Mutational analysis of a helical minibinder against a LIM domain protein

The starting design was a 68-residue minibinder whose two helices, joined by a short loop, lay along a LIM zinc-binding domain-containing protein from Eubacteriales. All structures and binding effects described here were computed rather than measured, and may be mistaken.

Target sequence: MAGEKEKSYMCAFCGRWHRESDLTDYCGYRVCWGCLQVETFECEECGKRVPRSEVATFDCDGVEICQTCFDKHYTRCDACGLLLRQDKAHWHTKDGYEHPYCDDCIRELASENDKN

Starting design: NALAAIFAILRAFFRRKYKALFKENRKKNKGNLEQNRADGRAIYEEYRASVRVVFHTVFFLYQELRRQ

Here is the predicted structure of the unmutated complex.
């Protein structure tokens, strides 16, 4: 049928034209489904969709948690960088400050102390 | 839908592939969290680049098949 087609709009992220059904409103912009998946993530803790530039856990085994949820619930082992929940980390005072450690690293710290 | 399921499978595959790299990074940079974070960022950006290529390709093919 000439003259009546599904409207197409430009994706704000990739600049290519897509049918309206392949586009989503993201923060006031039309973004294609592919770019949405590539350039944003759903936080594994709260489910909010945020830009991938804002992932707090980029170095943690591919886990994708936003900065807000990380600050609230998580930390990293001060020795090895392993992602830890705050309530499961082993908190050890060193030089007047609390430091979180994973199970393996706290055992190493305890072992070093026992040698002395 | 089928597209979402395919992407979930692909995401899981890439997460498994890159999990080993993150583990090796933690061993390599133990005791140097600054370097751990820097090298981890590089691994993450490689992951993003791979995902970008594959996901855009799959999305394009999906769009082409739907036109038929």
């Amino acid at each position: 049928m000439a003259g009546e087609k599904e409207k197409s709009y430009m994706c704000a992220f990739c600049g290519r034209w897509h049918r309206e059904s392949d586009l989503t409103d993201y923060c006031g912009y039309r973004v294609c489904w592919g770019c949405l998946q590539v350039e944003t993530f759903e936080c594994e803790e709260c489910g909010k969709r945020v830009p991938r530039s804002e992932v707090a856990t980029f170095d943690c085994d591919g886990v994708e948690i936003c900065q807000t949820c990380f600050d609230k619930h998580y930390t990293r082992c001060d020795a090895c960088g392993l992602l830890l929940r705050q309530d499961k980390a082993h908190w050890h005072t060193k030089d007047g400050y609390e430091h979180p450690y994973c199970d393996d690293c706290i055992r190493e710290l305890a072992s070093e102390n026992d040698k002395n | 839908n089928a597209l979402a399921a395919i992407f979930a499978i692909l995401r899981a595959f890439f997460r498994r592939k890159y999990k080993a790299l993150f583990k090796e990074n933690r061993k390599k940079n133990k005791g140097n969290l600054e370097q751990n974070r820097a090298d981890g960022r590089a691994i993450y950006e490689e992951y993003r680049a791979s995902v970008r290529v594959v996901f855009h390709t799959v999305f394009f093919l999906y769009q082409e098949l739907r036109r038929q």

The outer ends of the helices covered target residues Trp33 to Val38, their middle portions faced Phe58 and its acidic neighbours, and the loop reached Ala79 and Cys80. Each design was made from, and compared with, the best so far, called the parent.

The first design changed glycine 31 to serine in the binder's loop, where the backbone hydrogen-bonded to that of target Ala79. The variant was predicted to reduce affinity greatly. It could not be placed reliably on the target, perhaps because the turn needed a conformation that glycine adopts most easily.

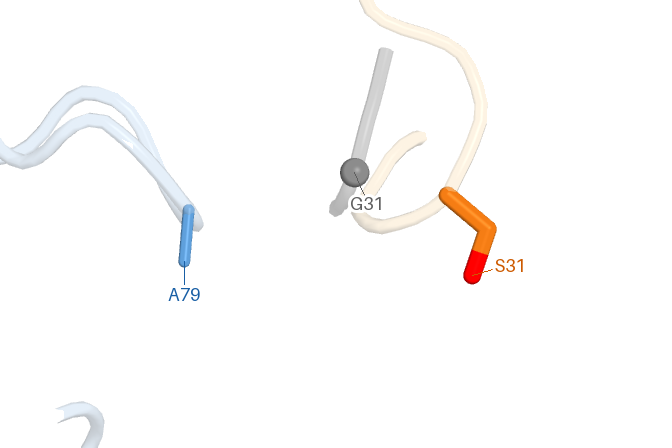
Glycine 31 to serine, overlaid on the parent's pose near target Ala79, with the old residue gray, the new one orange and target residues blue. In every panel, a dashed line is a polar contact in that particular model; the description keeps to bonds found in a majority of the models.

The second design combined leucine 33 to methionine with tyrosine 44 to phenylalanine. Leu33 had touched target Asp78, while Tyr44 lay against target Val55 and Phe58 and hydrogen-bonded to Glu64. The model indicated a much weaker interface, with no dependable pose. Phenylalanine lacks the hydroxyl for that bond, but either mutation could have been responsible.

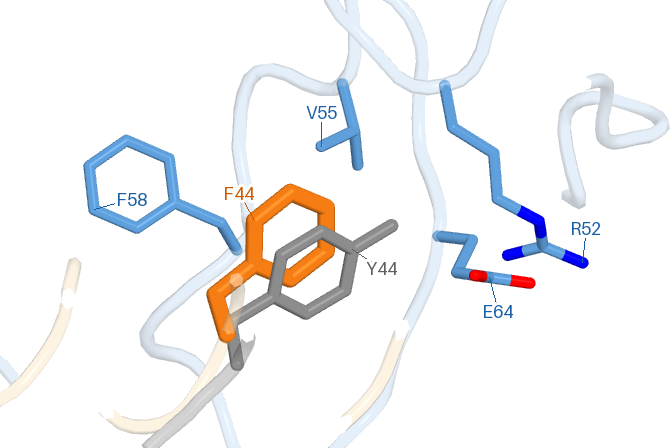
Tyrosine 44 to phenylalanine, overlaid on the parent's pose near target Arg52, Val55, Phe58 and Glu64.

The third design changed arginine 15 and arginine 26 to lysine. Arg15 had bonded to target Glu44 and the Gly62 backbone, and Arg26 had paired with target Asp61 beside Cys80 and Leu82. Predicted binding came out far weaker than the parent's, and the complex was unresolved. Since charge was preserved, arginine's reach or branched hydrogen bonding probably mattered at one or both sites.

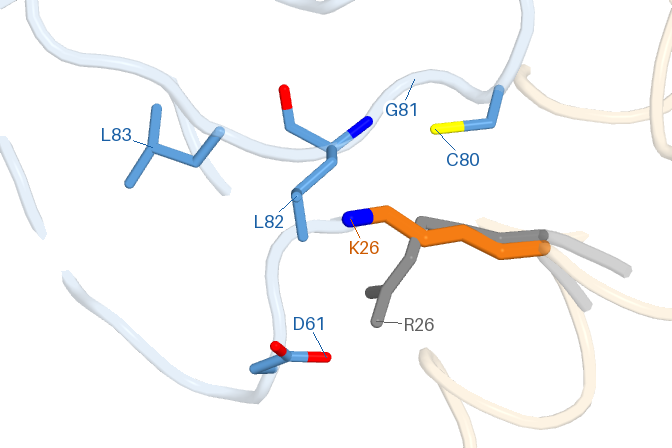
Arginine 26 to lysine, overlaid on the parent's pose near target Asp61, Cys80 and Leu82.

Next came alanine 4 to proline and arginine 48 to isoleucine. Ala4 had rested on target Trp33, and Arg48 had formed a salt bridge with target Glu39 while lying against target Arg52. The pair was predicted to enhance affinity and became the parent. Pro4 only grazed Trp33, and Ile48 kept the Arg52 contact without the bridge. Proline is tolerated in a helix's first turn, and isoleucine may have relieved repulsion between the arginines, but neither was tested alone.

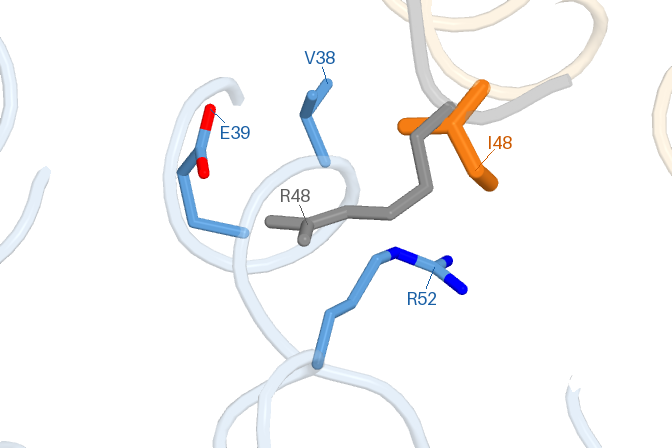
Arginine 48 to isoleucine, with target Val38, Glu39 and Arg52.

Asparagine 36 to aspartate altered a hydrogen bond partner of the target's Cys80 backbone. In the model, this greatly weakened the interface. Asp36 sat near target Asp59, and both its own bond and that between Gly31 and target Ala79 disappeared. Replacing a hydrogen bond donor with a repelling charge plausibly unseated the loop.

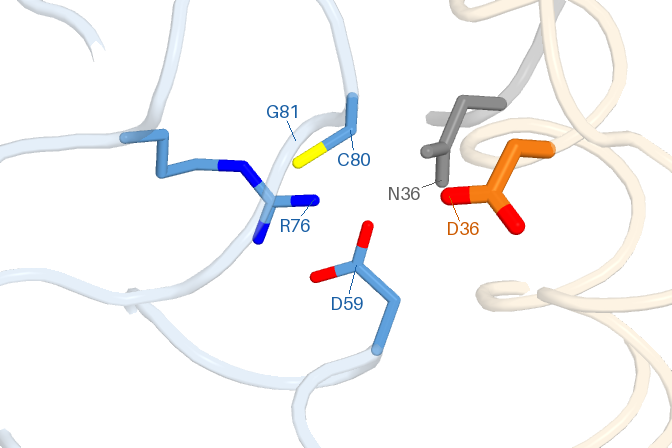
Asparagine 36 to aspartate, with target Asp59, Arg76, Cys80 and Gly81.

Phenylalanine 7 to tyrosine modified a ring lying against target Trp33 and Gln37. Computed binding was about equal to that of the parent, which was retained. Tyr7 hydrogen-bonded to the target's Gln37 backbone and Arg52, but losses elsewhere, including binder Arg11's bond to Gln37, may have offset this.

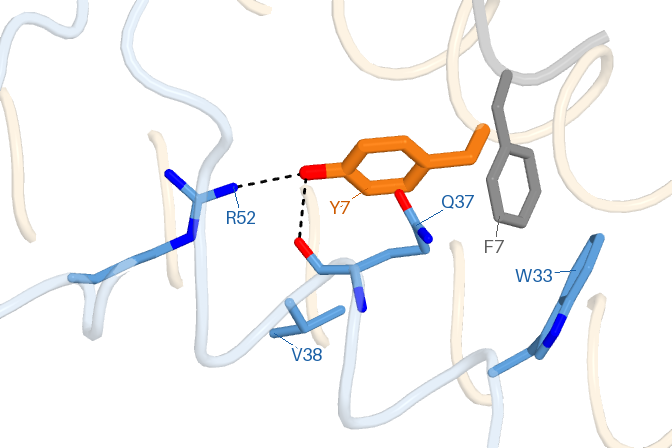
Phenylalanine 7 to tyrosine, with target Trp33, Gln37, Val38 and Arg52.

The binder's arginine 52, which touched target Val38 and paired with Glu39, was then mutated to tryptophan. The predicted effect was a large loss of affinity. No credible pose emerged, probably because the bulky, neutral ring could not replace the salt bridge.

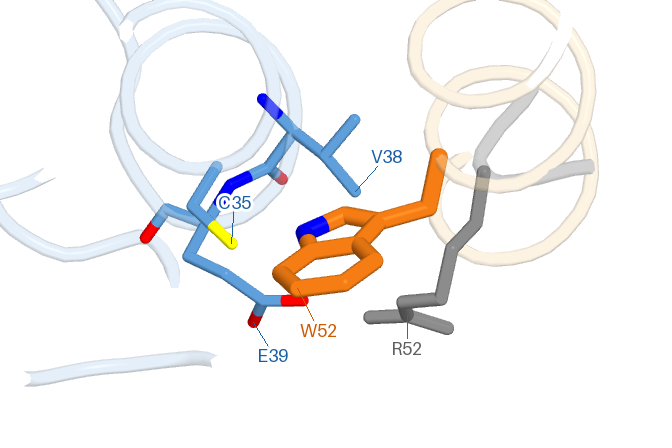
Arginine 52 to tryptophan, overlaid on the parent's pose near target Cys35, Val38 and Glu39.

Glycine 40 to proline and arginine 67 to proline replaced residues that only brushed the target, at Phe58 and Asp59 and at Arg19 respectively. The modelled interface weakened. Pro40 met Phe58 and Pro67 stayed marginal, but the binder shifted, losing Arg26's bridge to target Asp61 and the loop's bond to Ala79. A proline in mid-helix may have distorted the backbone.

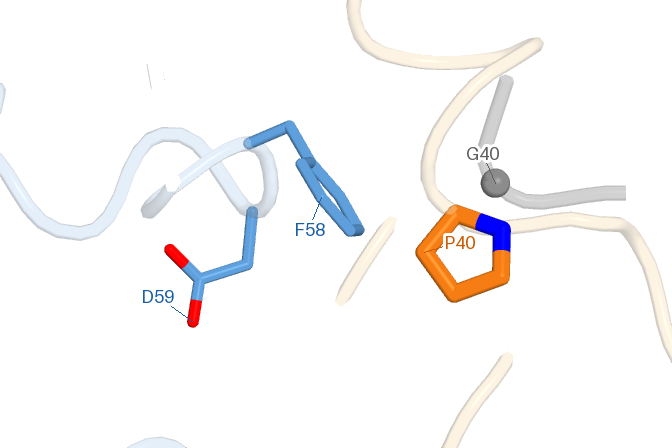
Glycine 40 to proline, with target Phe58 and Asp59.

Phenylalanine 59 to tyrosine concerned the ring covering target Asp22, Cys32, Trp33 and Gly34. Predicted binding came out about level, and the parent stood. Tyr59 kept these contacts except Asp22. Binder Phe60 gained target Arg16 while binder Gln63 lost its hydrogen bonds, suggesting an even exchange.

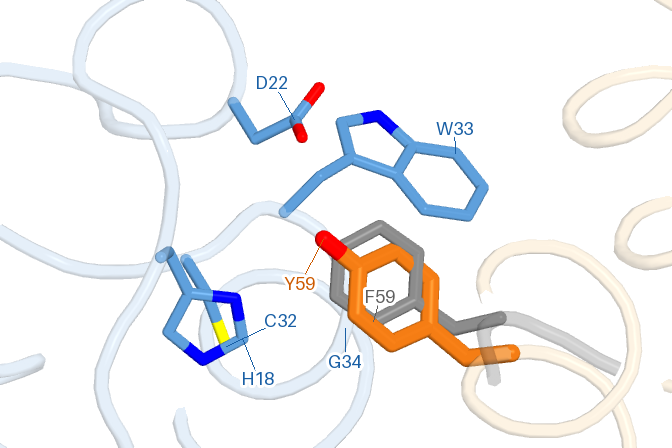
Phenylalanine 59 to tyrosine, with target His18, Asp22, Cys32, Trp33 and Gly34.

The tenth design combined arginine 15 to tyrosine, tyrosine 18 to phenylalanine and arginine 41 to asparagine. Arg15 had engaged target Glu44 and Gly62, Tyr18 had no stable contact, and Arg41 lay against target Phe58. The variant was computed to reduce affinity. Phe18 remained unengaged and Asn41 still met Phe58. Tyr15 bonded to the target backbone at Asp61 and Gly62 but gave up the Glu44 bridge, one plausible cost.

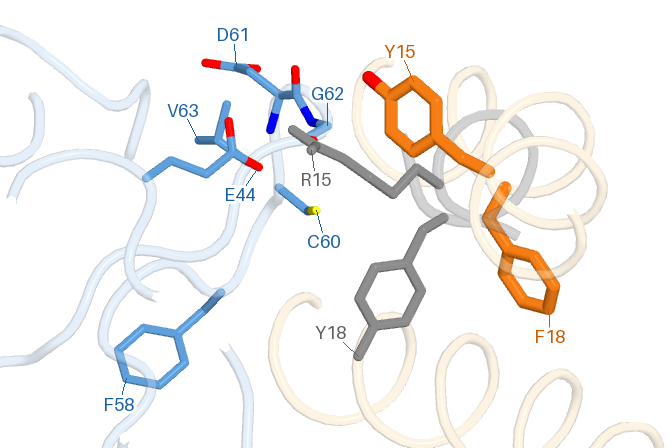
Arginine 15 to tyrosine and tyrosine 18 to phenylalanine, with target Glu44, Phe58, Asp61 and Gly62.

Arginine 15 to leucine, arginine 26 to lysine and arginine 52 to proline replaced the partners of target Glu44, Asp61 and Glu39. The model predicted a severely weakened interface and gave no trustworthy placement. Lost charges and a helix-breaking proline could each have contributed.

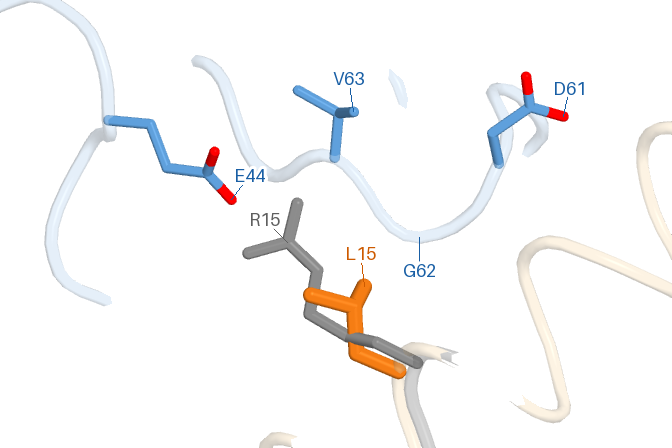
Arginine 15 to leucine, overlaid on the parent's pose near target Glu44, Asp61, Gly62 and Val63.

Phenylalanine 22 to methionine removed a ring spanning target Phe58, Asp59 and Asp61. Binding was predicted to be weaker than the parent's. Met22 retained only Asp59, suggesting that a broad ring covered this stretch better than a narrow, flexible chain.

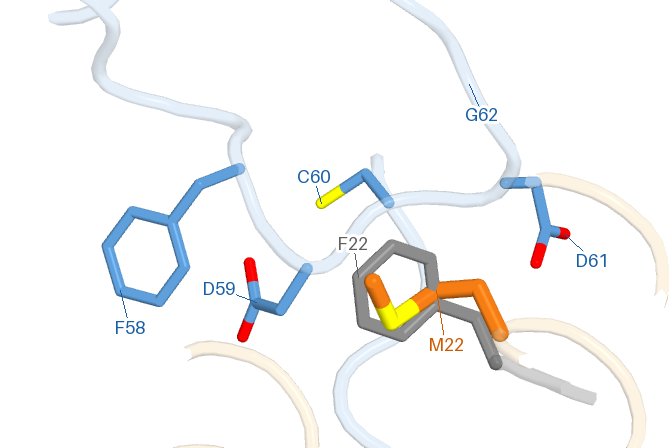
Phenylalanine 22 to methionine, with target Phe58, Asp59 and Asp61.

The next design carried lysine 23 to asparagine, tyrosine 44 to arginine and histidine 56 to methionine. Lys23 had skimmed target Asp61, Tyr44 had contacted target Arg52, Val55 and Phe58, and His56 had touched target Cys35. Predicted affinity fell sharply. Asn23 made no lasting contact, and Met56 spread over Gly34, Cys35 and Val38. Arg44 kept only Phe58, and losing the tyrosine's ring and hydroxyl may have outweighed any gain.

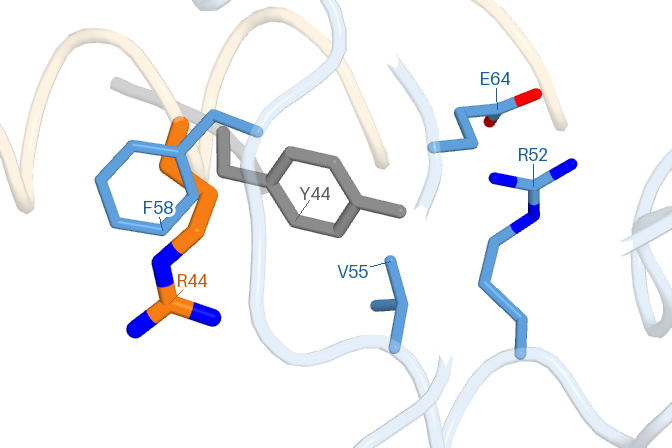
Tyrosine 44 to arginine, with target Arg52, Val55, Phe58 and Glu64.

Arginine 15 to histidine accompanied arginine 66 to lysine. The former residue had bridged to target Glu44, and the latter to target Asp22 near Arg19. The computed interface was much weaker. Lys66 preserved its bridge, whereas His15 merely touched Gly62, making the shorter, largely neutral histidine the likelier cause.

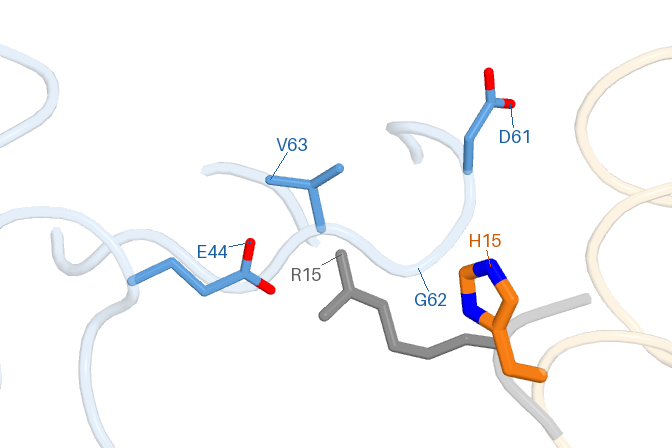
Arginine 15 to histidine, with target Glu44, Asp61, Gly62 and Val63.

Another design combined arginine 15 to leucine, asparagine 36 to tryptophan and isoleucine 48 to valine, at sites contacting target Glu44, Cys80 and Arg52 respectively. Modelled binding came out far below the parent's. Val48 kept its contact, Leu15 scarcely reached Gly62, and Trp36 lay against Asp59 and Gly81. The loss of polar anchors at positions 15 and 36 was the probable explanation.

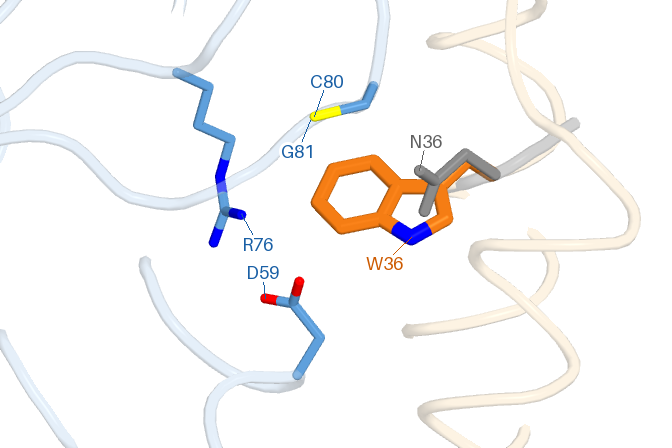
Asparagine 36 to tryptophan, with target Asp59, Arg76, Cys80 and Gly81.

Histidine 56 to leucine changed a residue touching target Cys35. This mutation was predicted to enhance affinity and was carried forward. Leu56 covered target Gly34, Cys35 and Val38, while binder Phe59 and Phe60 gained target His18 and Arg16. An aliphatic side chain apparently suited this nonpolar patch better than imidazole.

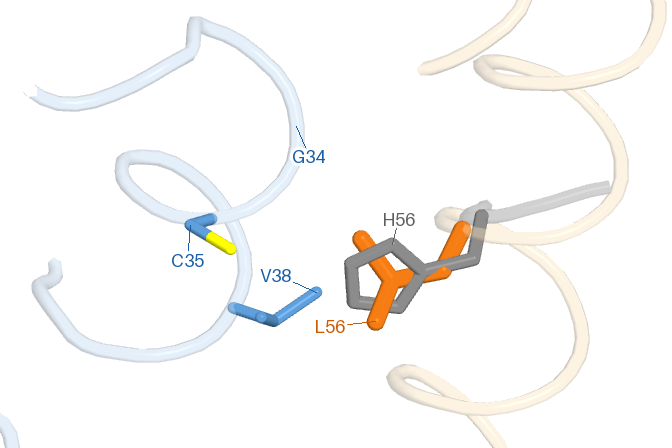
Histidine 56 to leucine, with target Gly34, Cys35 and Val38.

Phenylalanine 7 to tyrosine and phenylalanine 59 to tyrosine were then combined with isoleucine 48 to arginine. Both rings had touched target Trp33, and Ile48 had rested on target Arg52. The model indicated a stronger interface, and this design became the parent. Tyr7 and Tyr59 hydrogen-bonded to the target backbone at Gln37 and Gly34. Arg48 now bonded to the backbone of Gln37, Val38 and Thr40 and paired with Glu64, although still near Arg52. Each tyrosine had been neutral alone in an earlier parent, so the gain may have come from this new arginine network or from the combination.

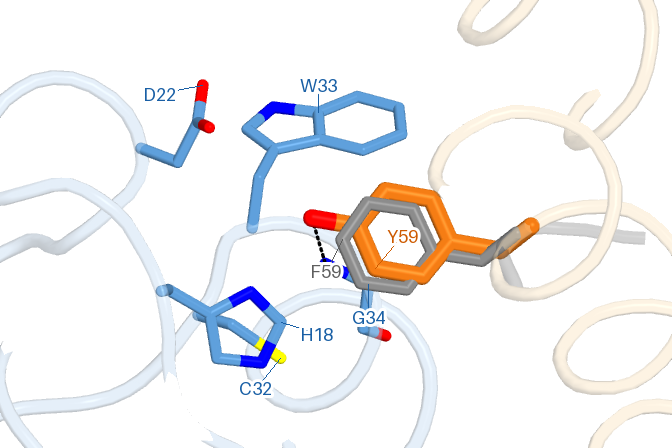
Phenylalanine 59 to tyrosine, with target His18, Asp22, Cys32, Trp33 and Gly34.

Arginine 41 to glutamine was paired with leucine 56 to histidine, replacing contacts with target Phe58 and with target Gly34 and Val38. Predicted binding was far weaker than the parent's. Gln41 still met Phe58, while His56 touched Cys35 and Val38 but left Gly34, as did Tyr59's hydrogen bond. This agreed with the earlier preference for leucine, although glutamine may have contributed.

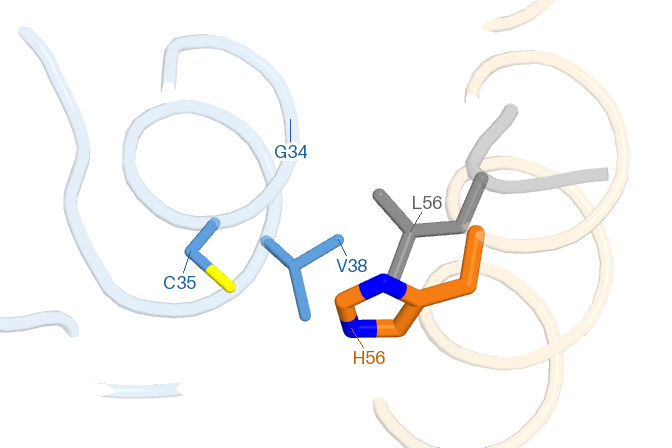
Leucine 56 to histidine, with target Gly34, Cys35 and Val38.

The best design overall was therefore the seventeenth, which differed from the start by Pro4, Tyr7, Leu56 and Tyr59. Its interface was modelled with confidence, and its predicted binding was far better than the starting design's.

Final design: NALPAIYAILRAFFRRKYKALFKENRKKNKGNLEQNRADGRAIYEEYRASVRVVFLTVYFLYQELRRQ

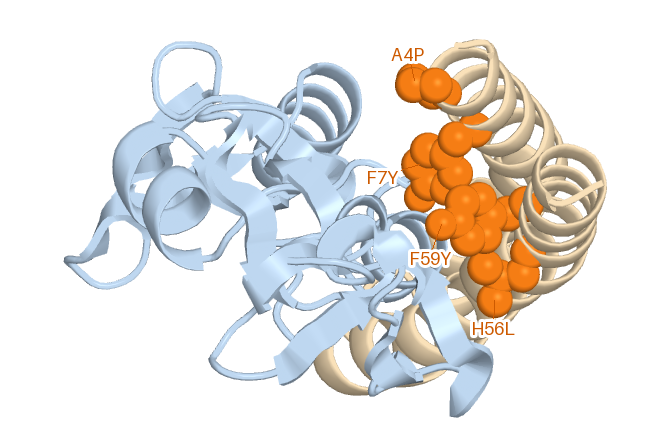
The final complex, with the target pale blue, the binder pale orange and side chains differing from the start as orange spheres.

The predictions favored nonpolar cover for the target's Trp33 to Val38 helix, with leucine at binder position 56 and aromatic rings at 7 and 59. Tyrosines there did best alongside Arg48, which reached the target backbone and Glu64. Around target Phe58 they favored Phe22 and, less certainly, Tyr44. Target Glu44, Asp61 and Glu39 were best served by binder arginines 15, 26 and 52, although only the last was mutated alone, while Gly31 and Asn36 held the backbone at target Ala79 and Cys80. The changes to avoid, on these predictions, were shortening or neutralizing those arginines, placing an acid near target Asp59, replacing the loop glycine, and probably putting proline in the middle of a helix.